Designing a minibinder against an SCP domain-containing protein from Oryzinae

An exposed strand edge poses a particular chemical problem: its backbone offers hydrogen bonds that any partner must meet in register, while the partner's side chains must fit whatever lies alongside. On this SCP domain-containing protein from Oryzinae, that meant a row of tryptophans, histidines and partly polar loops.

Target sequence: MTLVDLHNDARAAVGVKAQVSWSEAVAAKAREHASTCRTDHIQGPYGENLWWGWSSTAGWVGKPADAMGSWVGEKPYYDRSSNKCVGGKVCGHYTQVVWSRTTQIGCARVTGCNINGRSSTLIACNYNPRGNINGKRPY

Starting binder, 78 residues: RDELVMGTSFRFDDDDDATTTHERVLVRFDDGTFTLSETIRTNGRQTSNRVLFEDEPLARIASFLRPFEPALDEVLRR

Computed backbone of the complex, before any changes:
């Protein structure tokens, strides 16, 4: 499944009817970031989720489903009624994935990034309009 | 032993000056037990390093492994 499909599946699961579509302009920004192998966020107008992964298994590379597993796996930590991440946990990757007002995404994957001494896969997704606006609910 | 490392970061609002990353290391030992640890860094500086579970059987930590499940299935088949 593509990252667009995985995003739209996660959005549909919480009743967000607006689907995201791929934008090459947004994806170009994600490629710019992913090519640096950096784990901090780049400057720009879009929302951004980052994921990186490494395994001791020879030949393993991270895949779209791995990134989505980590990001959407935060769903239990998001409390809709309070619009907060509970228990001091992070849920901001999930809230950006399901951000109802976001209409476009673009993503990139780079293998072989040296991150903390490991040859890792880095996946960056950028989001337009950006989500995670303080005080607003994703849905 | 098998190791799987996954890290994440995200952009919150328009705060471009600070990045927090979460990196988790899952280790499966030869006896079938798992240890899960987490390192948190803010702007590259480690602010937390803790062991979430140590030497636990799969059944005890299964709910915490759900974010890893796609990669875990692939790694553990080998």
């Amino acid at each position: 499944m593509t990252l667009v499909d995985l995003h739209n599946d996660a959005r549909a699961a919480v009743g967000v009817k607006a689907q995201v579509s791929w934008s090459e302009a947004v994806a170009a920004k994600a490629r710019e970031h992913a090519s640096t192998c950096r784990t901090d966020h780049i400057q720009g107008p879009y929302g951004e989720n980052l994921w990186w992964g490494w395994s001791s298994t020879a030949g393993w590379v991270g895949k779209p489903a791995d990134a989505m597993g980590s990001w959407v796996g935060e769903k239990p930590y998001y409390d809709r009624s309070s619009n907060k991440c509970v228990g001091g946990k992070v849920c901001g990757h999930y809230t950006q994935v399901v951000w109802s007002r976001t209409t476009q995404i673009g993503c990139a994957r780079v293998t072989g990034c040296n991150i903390n001494g490991r040859s890792s896969t880095l996946i960056a997704c950028n989001y337009n309009p950006r989500g995670n606006i303080n005080g607003k609910r994703p849905y | 032993r098998d190791e799987l490392v996954m890290g994440t970061s995200f952009r919150f609002d328009d705060d471009d000056d600070a990045t927090t990353t979460h990196e988790r290391v899952l280790v499966r030992f030869d006896d079938g037990t798992f240890t899960l640890s987490e390192t948190i860094r803010t702007n590259g500086r480690q602010t937390s390093n803790r062991v979430l579970f140590e030497d636990e059987p799969l059944a005890r930590i299964a709910s915490f492994l759900r974010p890893f499940e796609p990669a875990l299935d692939e790694v553990l088949r080998r």

All structures and outcomes here were computed from models of the interface, and none was measured. Names such as W54 always denote target residues, while binder residues are given by position.

At the start, the binder's first strand paired with the target's backbone at E48, L50, W52 and W54, reaching S56 at one end and N132 at the other. Its second strand and helix added contacts on the flanks. Each round edited the best design so far, the parent.

1. D to N at position 2 and S to L at position 9 ranked far worse. The asparagine, like the aspartate, only grazed the target. Serine 9, in the paired strand, had hydrogen-bonded to H41 and the T39 backbone; leucine lost those bonds and lay against D40, H41 and L50. A bulky nonpolar group may have suited this polar spot badly.

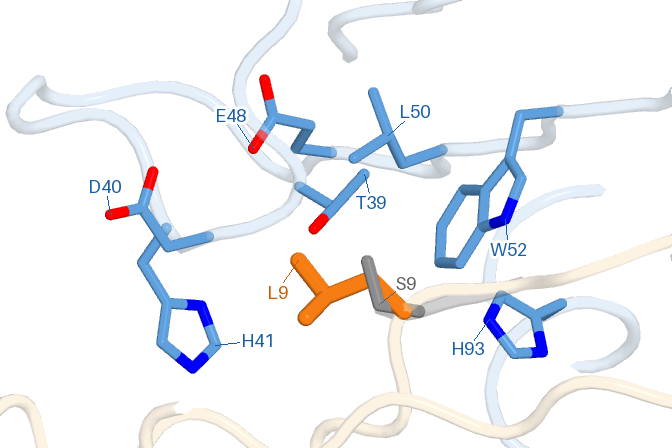
S to L at position 9 near T39, D40, H41 and L50, with the old side chain gray, the new one orange and target residues blue. The close-ups each come from a single predicted structure, whose polar contacts are dashed; the text follows the consensus of the predictions, so the two can differ.

2. E to M at position 3 with R to Y at position 11 left the ranking about level, and the parent stayed. Methionine preserved the W54 contact and the backbone bonds to S55 and S56. Tyrosine kept only the H41 contact, giving up arginine's hydrogen bonds and its salt bridge to E48, which suggested that this charge pair was dispensable.

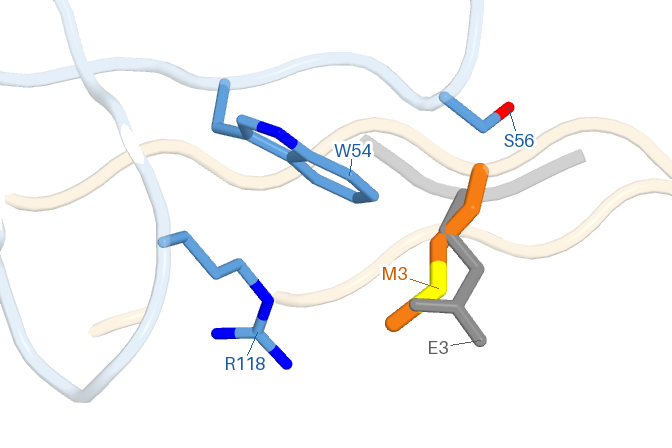
E to M at position 3, with W54, S56 and R118.

3. G to M at position 7 and R to L at position 78 gave a much poorer predicted binder. Glycine 7 had paired with the W52 backbone, whereas methionine only brushed that residue, perhaps because a side chain held the strands apart. The terminal leucine also lost arginine's contact with T57.

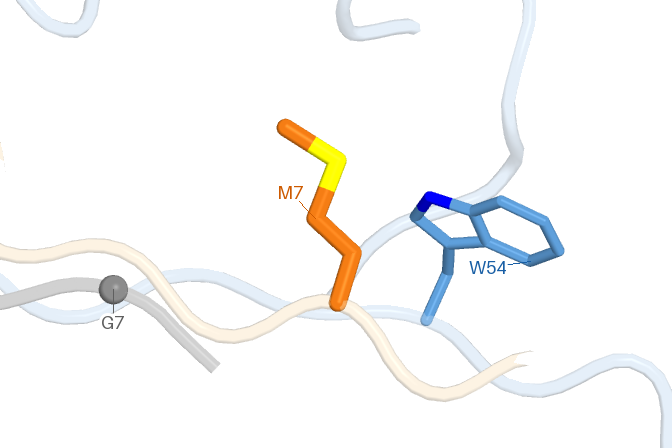
G to M at position 7 near W54, with the old binder superposed on the new pose.

4. S to A at position 9 and A to L at position 71 were neither favored nor disfavored, and neither was kept. Alanine lost serine's side-chain hydrogen bonds but retained the backbone bonds to L50 and H93. In the helix, leucine 71 lay against W60 and D66, losing a backbone bond to the latter. Set beside round 1, this suggested that smallness mattered more at position 9 than the hydroxyl.

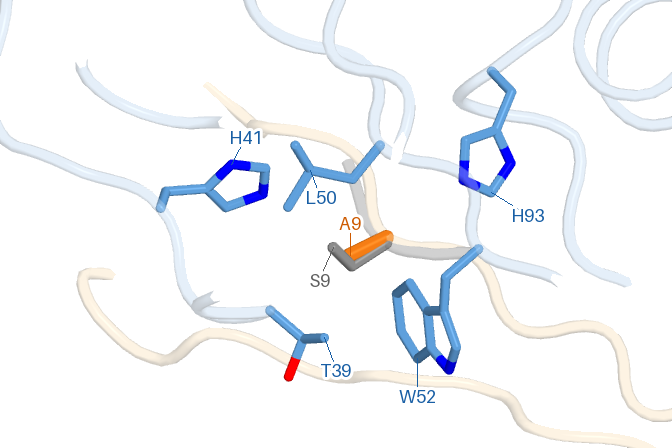
S to A at position 9, with T39, H41, L50 and H93.

5. D to Y at position 13 with A to E at position 59 ranked far better and became the parent. Aspartate 13 had only paired with the N132 backbone. Tyrosine extended the pairing to N134, rested against R130 and hydrogen-bonded to the Y46 backbone, as suits a long ring with a polar tip. Position 59, in the helix, made no lasting contact either way, so tyrosine was the likelier cause. At the strand's other end, aspartate 2 gained a W54 contact and a salt bridge to R118.

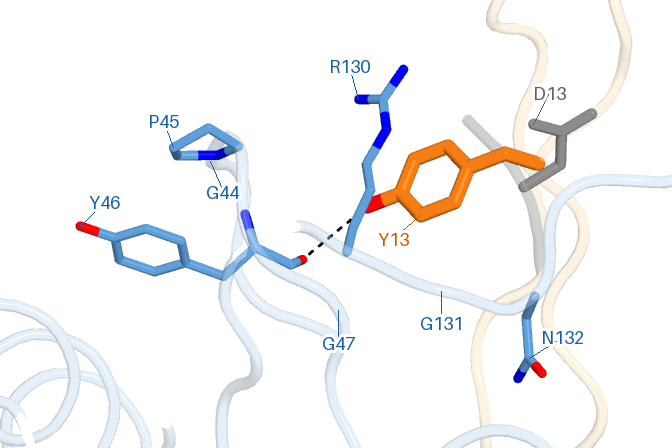
D to Y at position 13, with Y46, R130 and N132.

6. E to S at position 3 and Y to D at position 13 were strongly disfavored by the calculation. Serine kept the S56 backbone bonds and touched W54. Aspartate formed a salt bridge with R130 but lost the bonds to Y46 and N134, and position 2 let go of R118. Charge pairing apparently could not replace the ring and its hydroxyl.

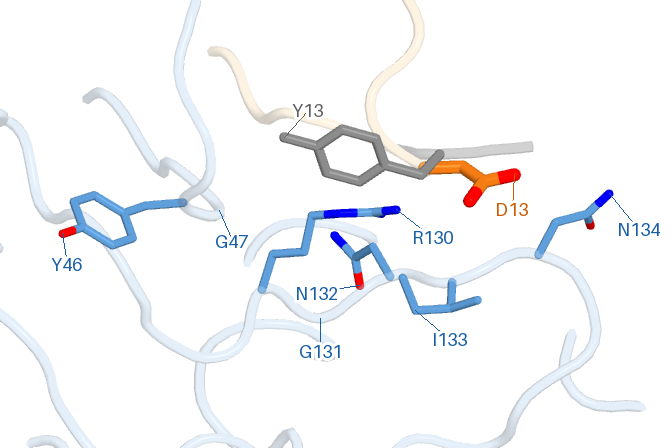
Y to D at position 13, with Y46, R130, N132 and N134.

7. E to D at position 3 together with F to W at position 12 was far inferior by the score. Glutamate had bonded to S56 through its backbone, and phenylalanine had covered N132, I133 and N134. The variant could not be placed reliably on the target, leaving no new contacts to explain the result.

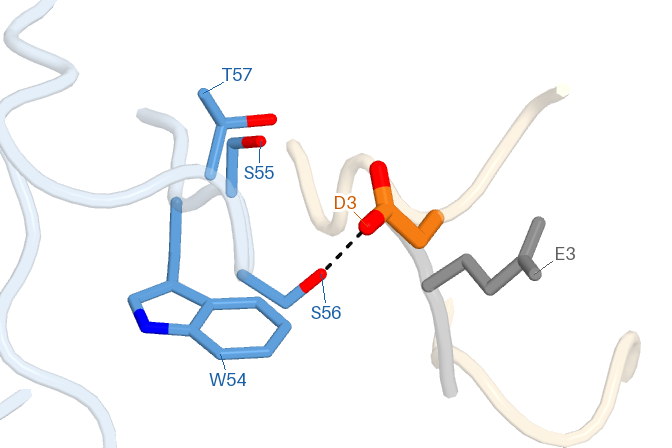
E to D at position 3, with W54, S55, S56 and T57.

8. T to I at position 8 and R to L at position 11 ranked about the same as the parent, which was retained. Isoleucine added W51 to threonine's H93 contact. Leucine gave up arginine's bonds to the I42 and Y46 backbones, but lay along H41, G47 and E48 and paired with the E48 backbone. Nonpolar contact may have offset the lost polar bonds.

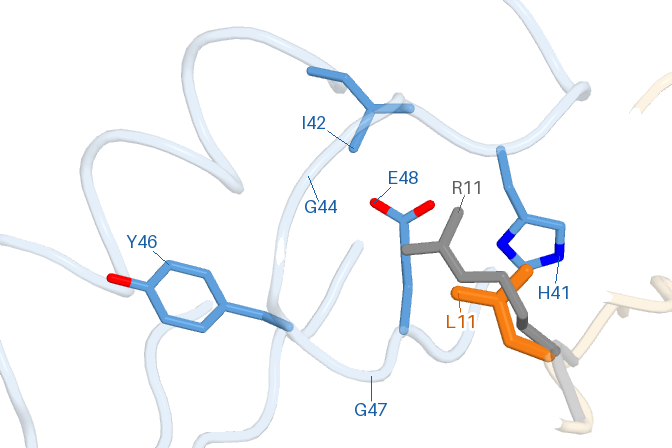
R to L at position 11, with H41, I42, Y46 and E48.

9. E to T at position 3 with R to F at position 11 made a poorer predicted binder. Threonine retained the S56 bonds. Phenylalanine lost the I42 and Y46 bonds and touched the same residues as leucine had, without the E48 pairing. Since tyrosine had also lacked that pairing in round 2 at no evident cost, the contacts did not settle the cause.

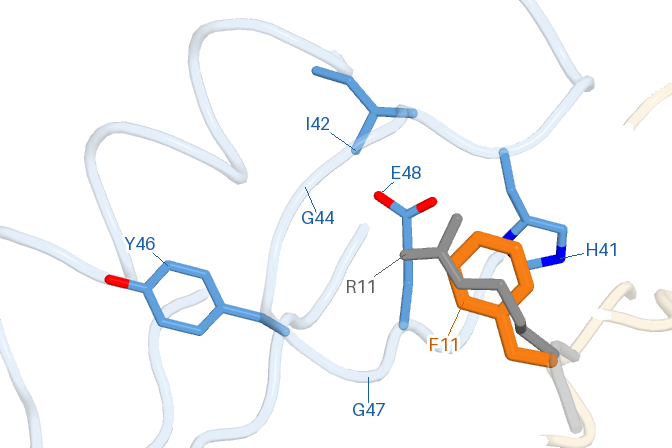
R to F at position 11, with H41, G47 and E48.

10. E to S at position 23 and L to I at position 65 made no real difference to the ranking and were dropped. On the second strand, serine no longer reached W52 as glutamate had. In the helix, both leucine and isoleucine merely skimmed Y77. Both side chains seemed peripheral.

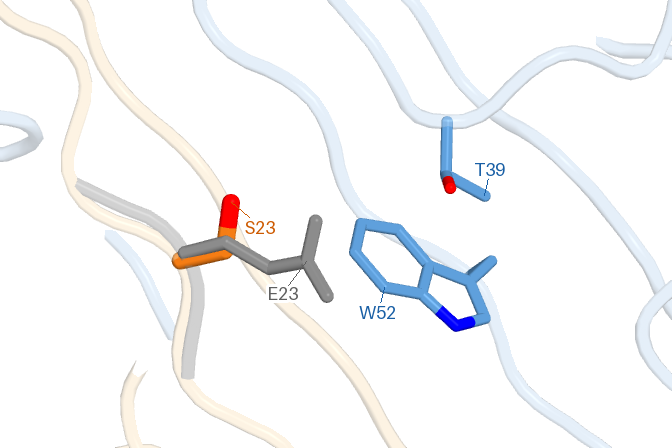
E to S at position 23, with T39 and W52.

11. L to N at position 4 and S to K at position 63 ranked worse. Asparagine exchanged leucine's S55 contact for a W60 contact and backbone pairing with W54, while lysine lost the helix's backbone bond from position 63 to Y77. The pose moved, position 6 now paired with W52, and the S56 pairing and R118 salt bridge disappeared, suggesting a slip in strand register.

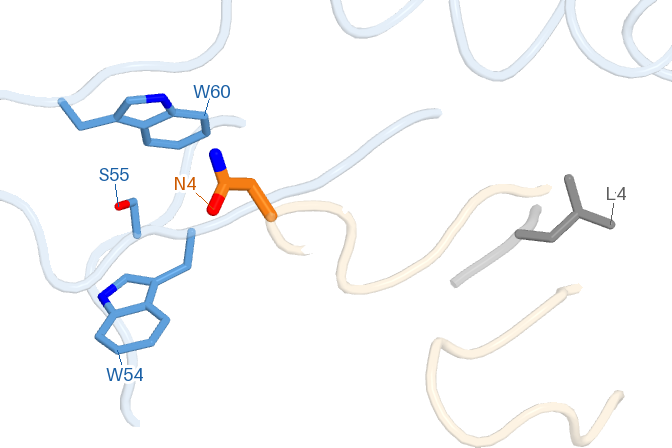
L to N at position 4 near W54, S55 and W60, with the old binder superposed on the new pose.

12. With L to F at position 4 and F to L at position 12, the calculation showed no clear preference, so the parent stood. Phenylalanine 4 only brushed W54 and S55, where leucine had rested on S55. Leucine 12 kept N132 but lost I133 and N134, so broad coverage of this loop by position 12 appeared optional.

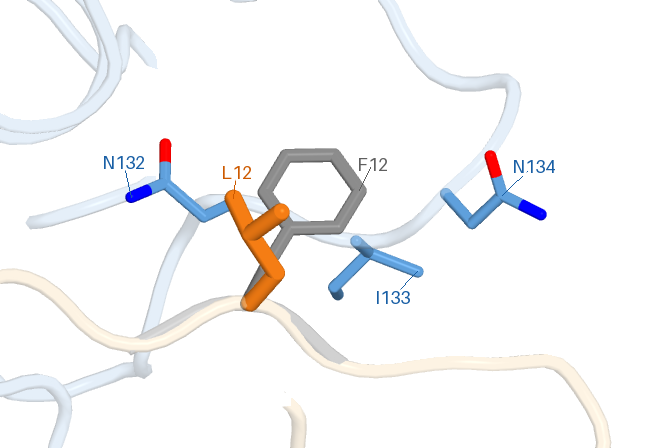
F to L at position 12, with N132, I133 and N134.

13. L to M at position 4 and F to L at position 10 were disfavored. Methionine kept S55 and added W60. Leucine 10 retained phenylalanine's contacts with V90, G92 and H93 and its backbone bonds to H41 and H93. No lost partner explained the decline, though a flat ring may have filled that site better.

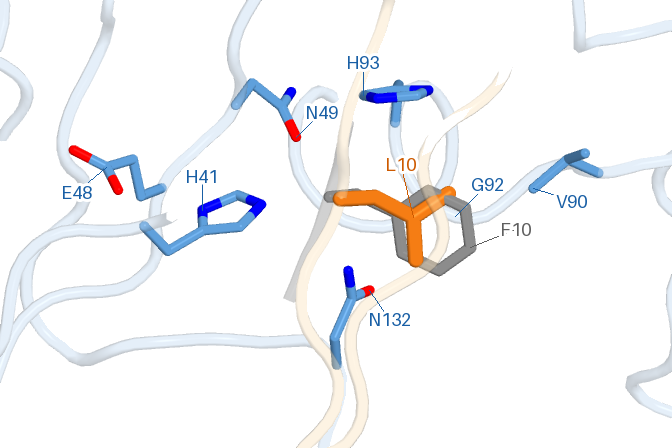
F to L at position 10, with H41, V90, G92 and H93.

14. R to Q at position 66 and E to L at position 74, both in the helix, were about equal to the parent by the score and were not carried forward. Glutamine held on to Y77 but lost P76. Leucine touched W60 and removed a negative charge from beside D66, a chemically sensible exchange that brought the pair no net gain.

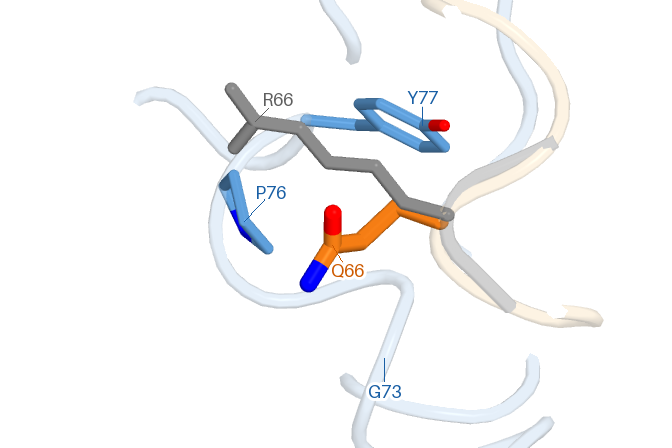
R to Q at position 66, with G73, P76 and Y77.

15. Y to D at position 13 and R to M at position 66 produced a far poorer predicted binder. Neither new residue held a stable contact. Tyrosine's links to Y46, R130, N132 and N134 went, as did arginine's to P76 and Y77, so the strand end and the helix both lost support.

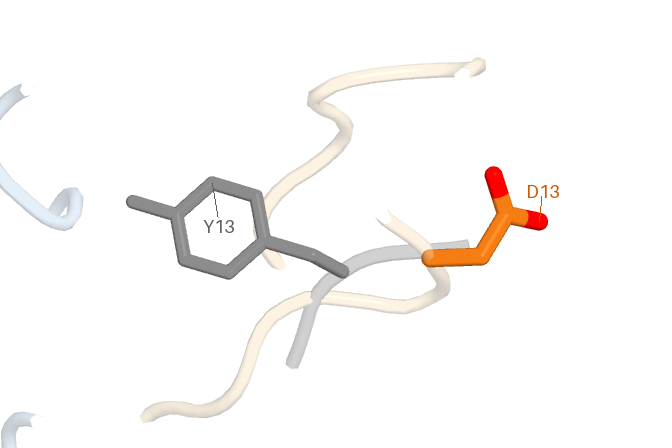
Y to D at position 13, with the old binder superposed on the new pose and no target residue near enough to draw.

16. F to R at position 12 with Y to D at position 13 was inferior by the score. Arginine abandoned phenylalanine's contacts along N132 to N134. Aspartate touched I133 and bonded to the N134 backbone but no longer reached Y46 or R130. Two charged residues seemed a poor substitute for two rings against these loops.

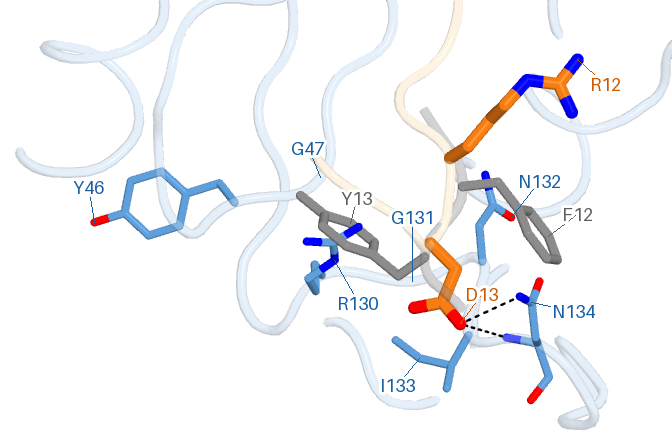
F to R at position 12 and Y to D at position 13, with Y46, R130, N132, I133 and N134.

17. D to N at position 14 and P to L at position 70 ranked better, and this design became the parent. Asparagine only grazed N134, whose hydrogen bond passed from aspartate 14 to aspartate 15. Leucine lightly touched A65, D66 and G69, where the parent's proline had no lasting contact. Position 11 regained its E48 pairing and tyrosine 13 reached I133, so the benefit may have come from a better seated strand, though neither edit could be credited alone.

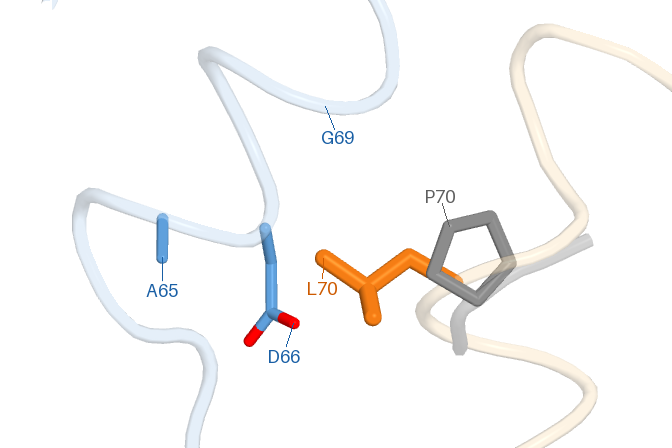
P to L at position 70, with A65, D66 and G69.

18. V to T at position 5 and Y to D at position 13 ranked far below the new parent. The more polar threonine kept the W54 backbone pairing but lost valine's side-chain contacts with W54 and R118. Aspartate bonded to N132 and N134 yet lost Y46, R130 and I133. Every return to aspartate had now been disfavored, albeit always alongside another edit.

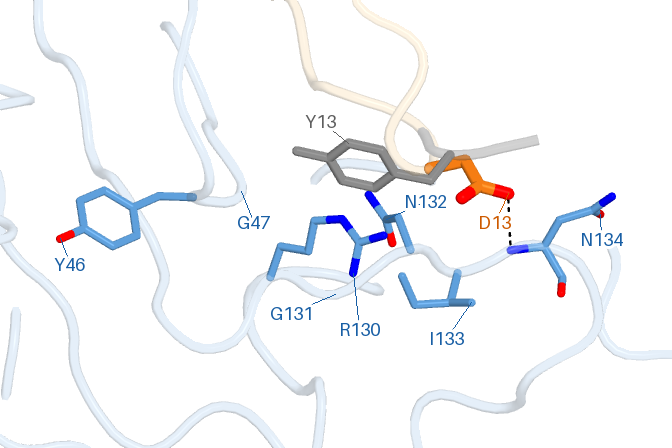
Y to D at position 13, with Y46, R130, I133 and N134.

19. M to Y at position 6 with R to E at position 24 was heavily disfavored. Tyrosine lay against W51 as methionine had. On the second strand, glutamate lost arginine's V90 contact and its bond to the G88 backbone, whose carbonyl needs a donor that a carboxylate cannot supply. Position 2 also lost R118, so the damage may have been shared.

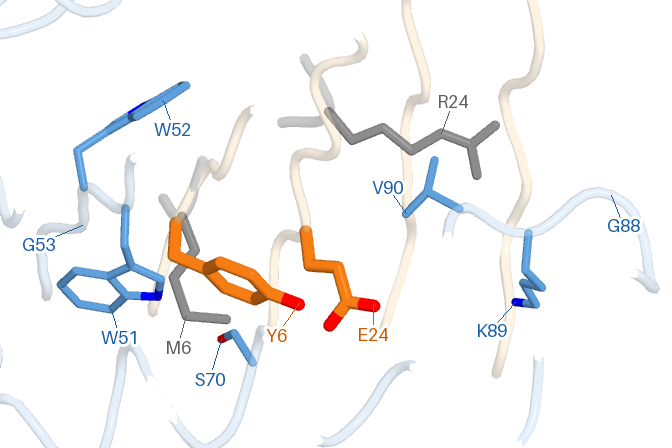
M to Y at position 6 and R to E at position 24, with W51, G88, K89 and V90.

The best design came from round 17. It carried D to Y at position 13, D to N at position 14, A to E at position 59 and P to L at position 70, and ranked far better than the start, with a confidently predicted interface.

Final binder: RDELVMGTSFRFYNDDDATTTHERVLVRFDDGTFTLSETIRTNGRQTSNRVLFEDEPLERIASFLRPFELALDEVLRR

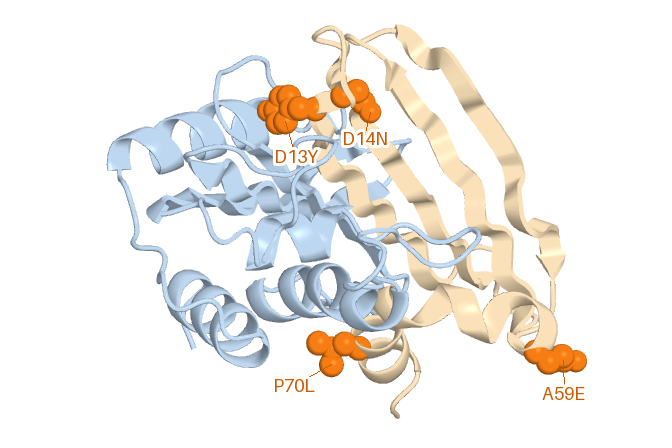
The final complex, with the target pale blue, the binder pale orange and the side chains that differ from the start as orange spheres.

For this target, the predictions favored a strand held in register from S56, along W54, W52, L50 and E48, to N132 and N134. The best supported side-chain preference was tyrosine at position 13, with its ring against R130 and its hydroxyl at the Y46 backbone. Since edits came in pairs, the others were more tentative: glycine at position 7, serine or alanine at 9, valine at 5 against W54, phenylalanine at 10 against V90 and H93, and a donor such as arginine at 24 for G88. An aspartate at position 2 paired with R118 accompanied both improved designs. Positions 8, 11, 12, 23 and 74 each tolerated a substitute. The calculations argued against bulk at positions 7 and 9, aspartate at 13, an acid at 24, and changes that shifted the strand's register.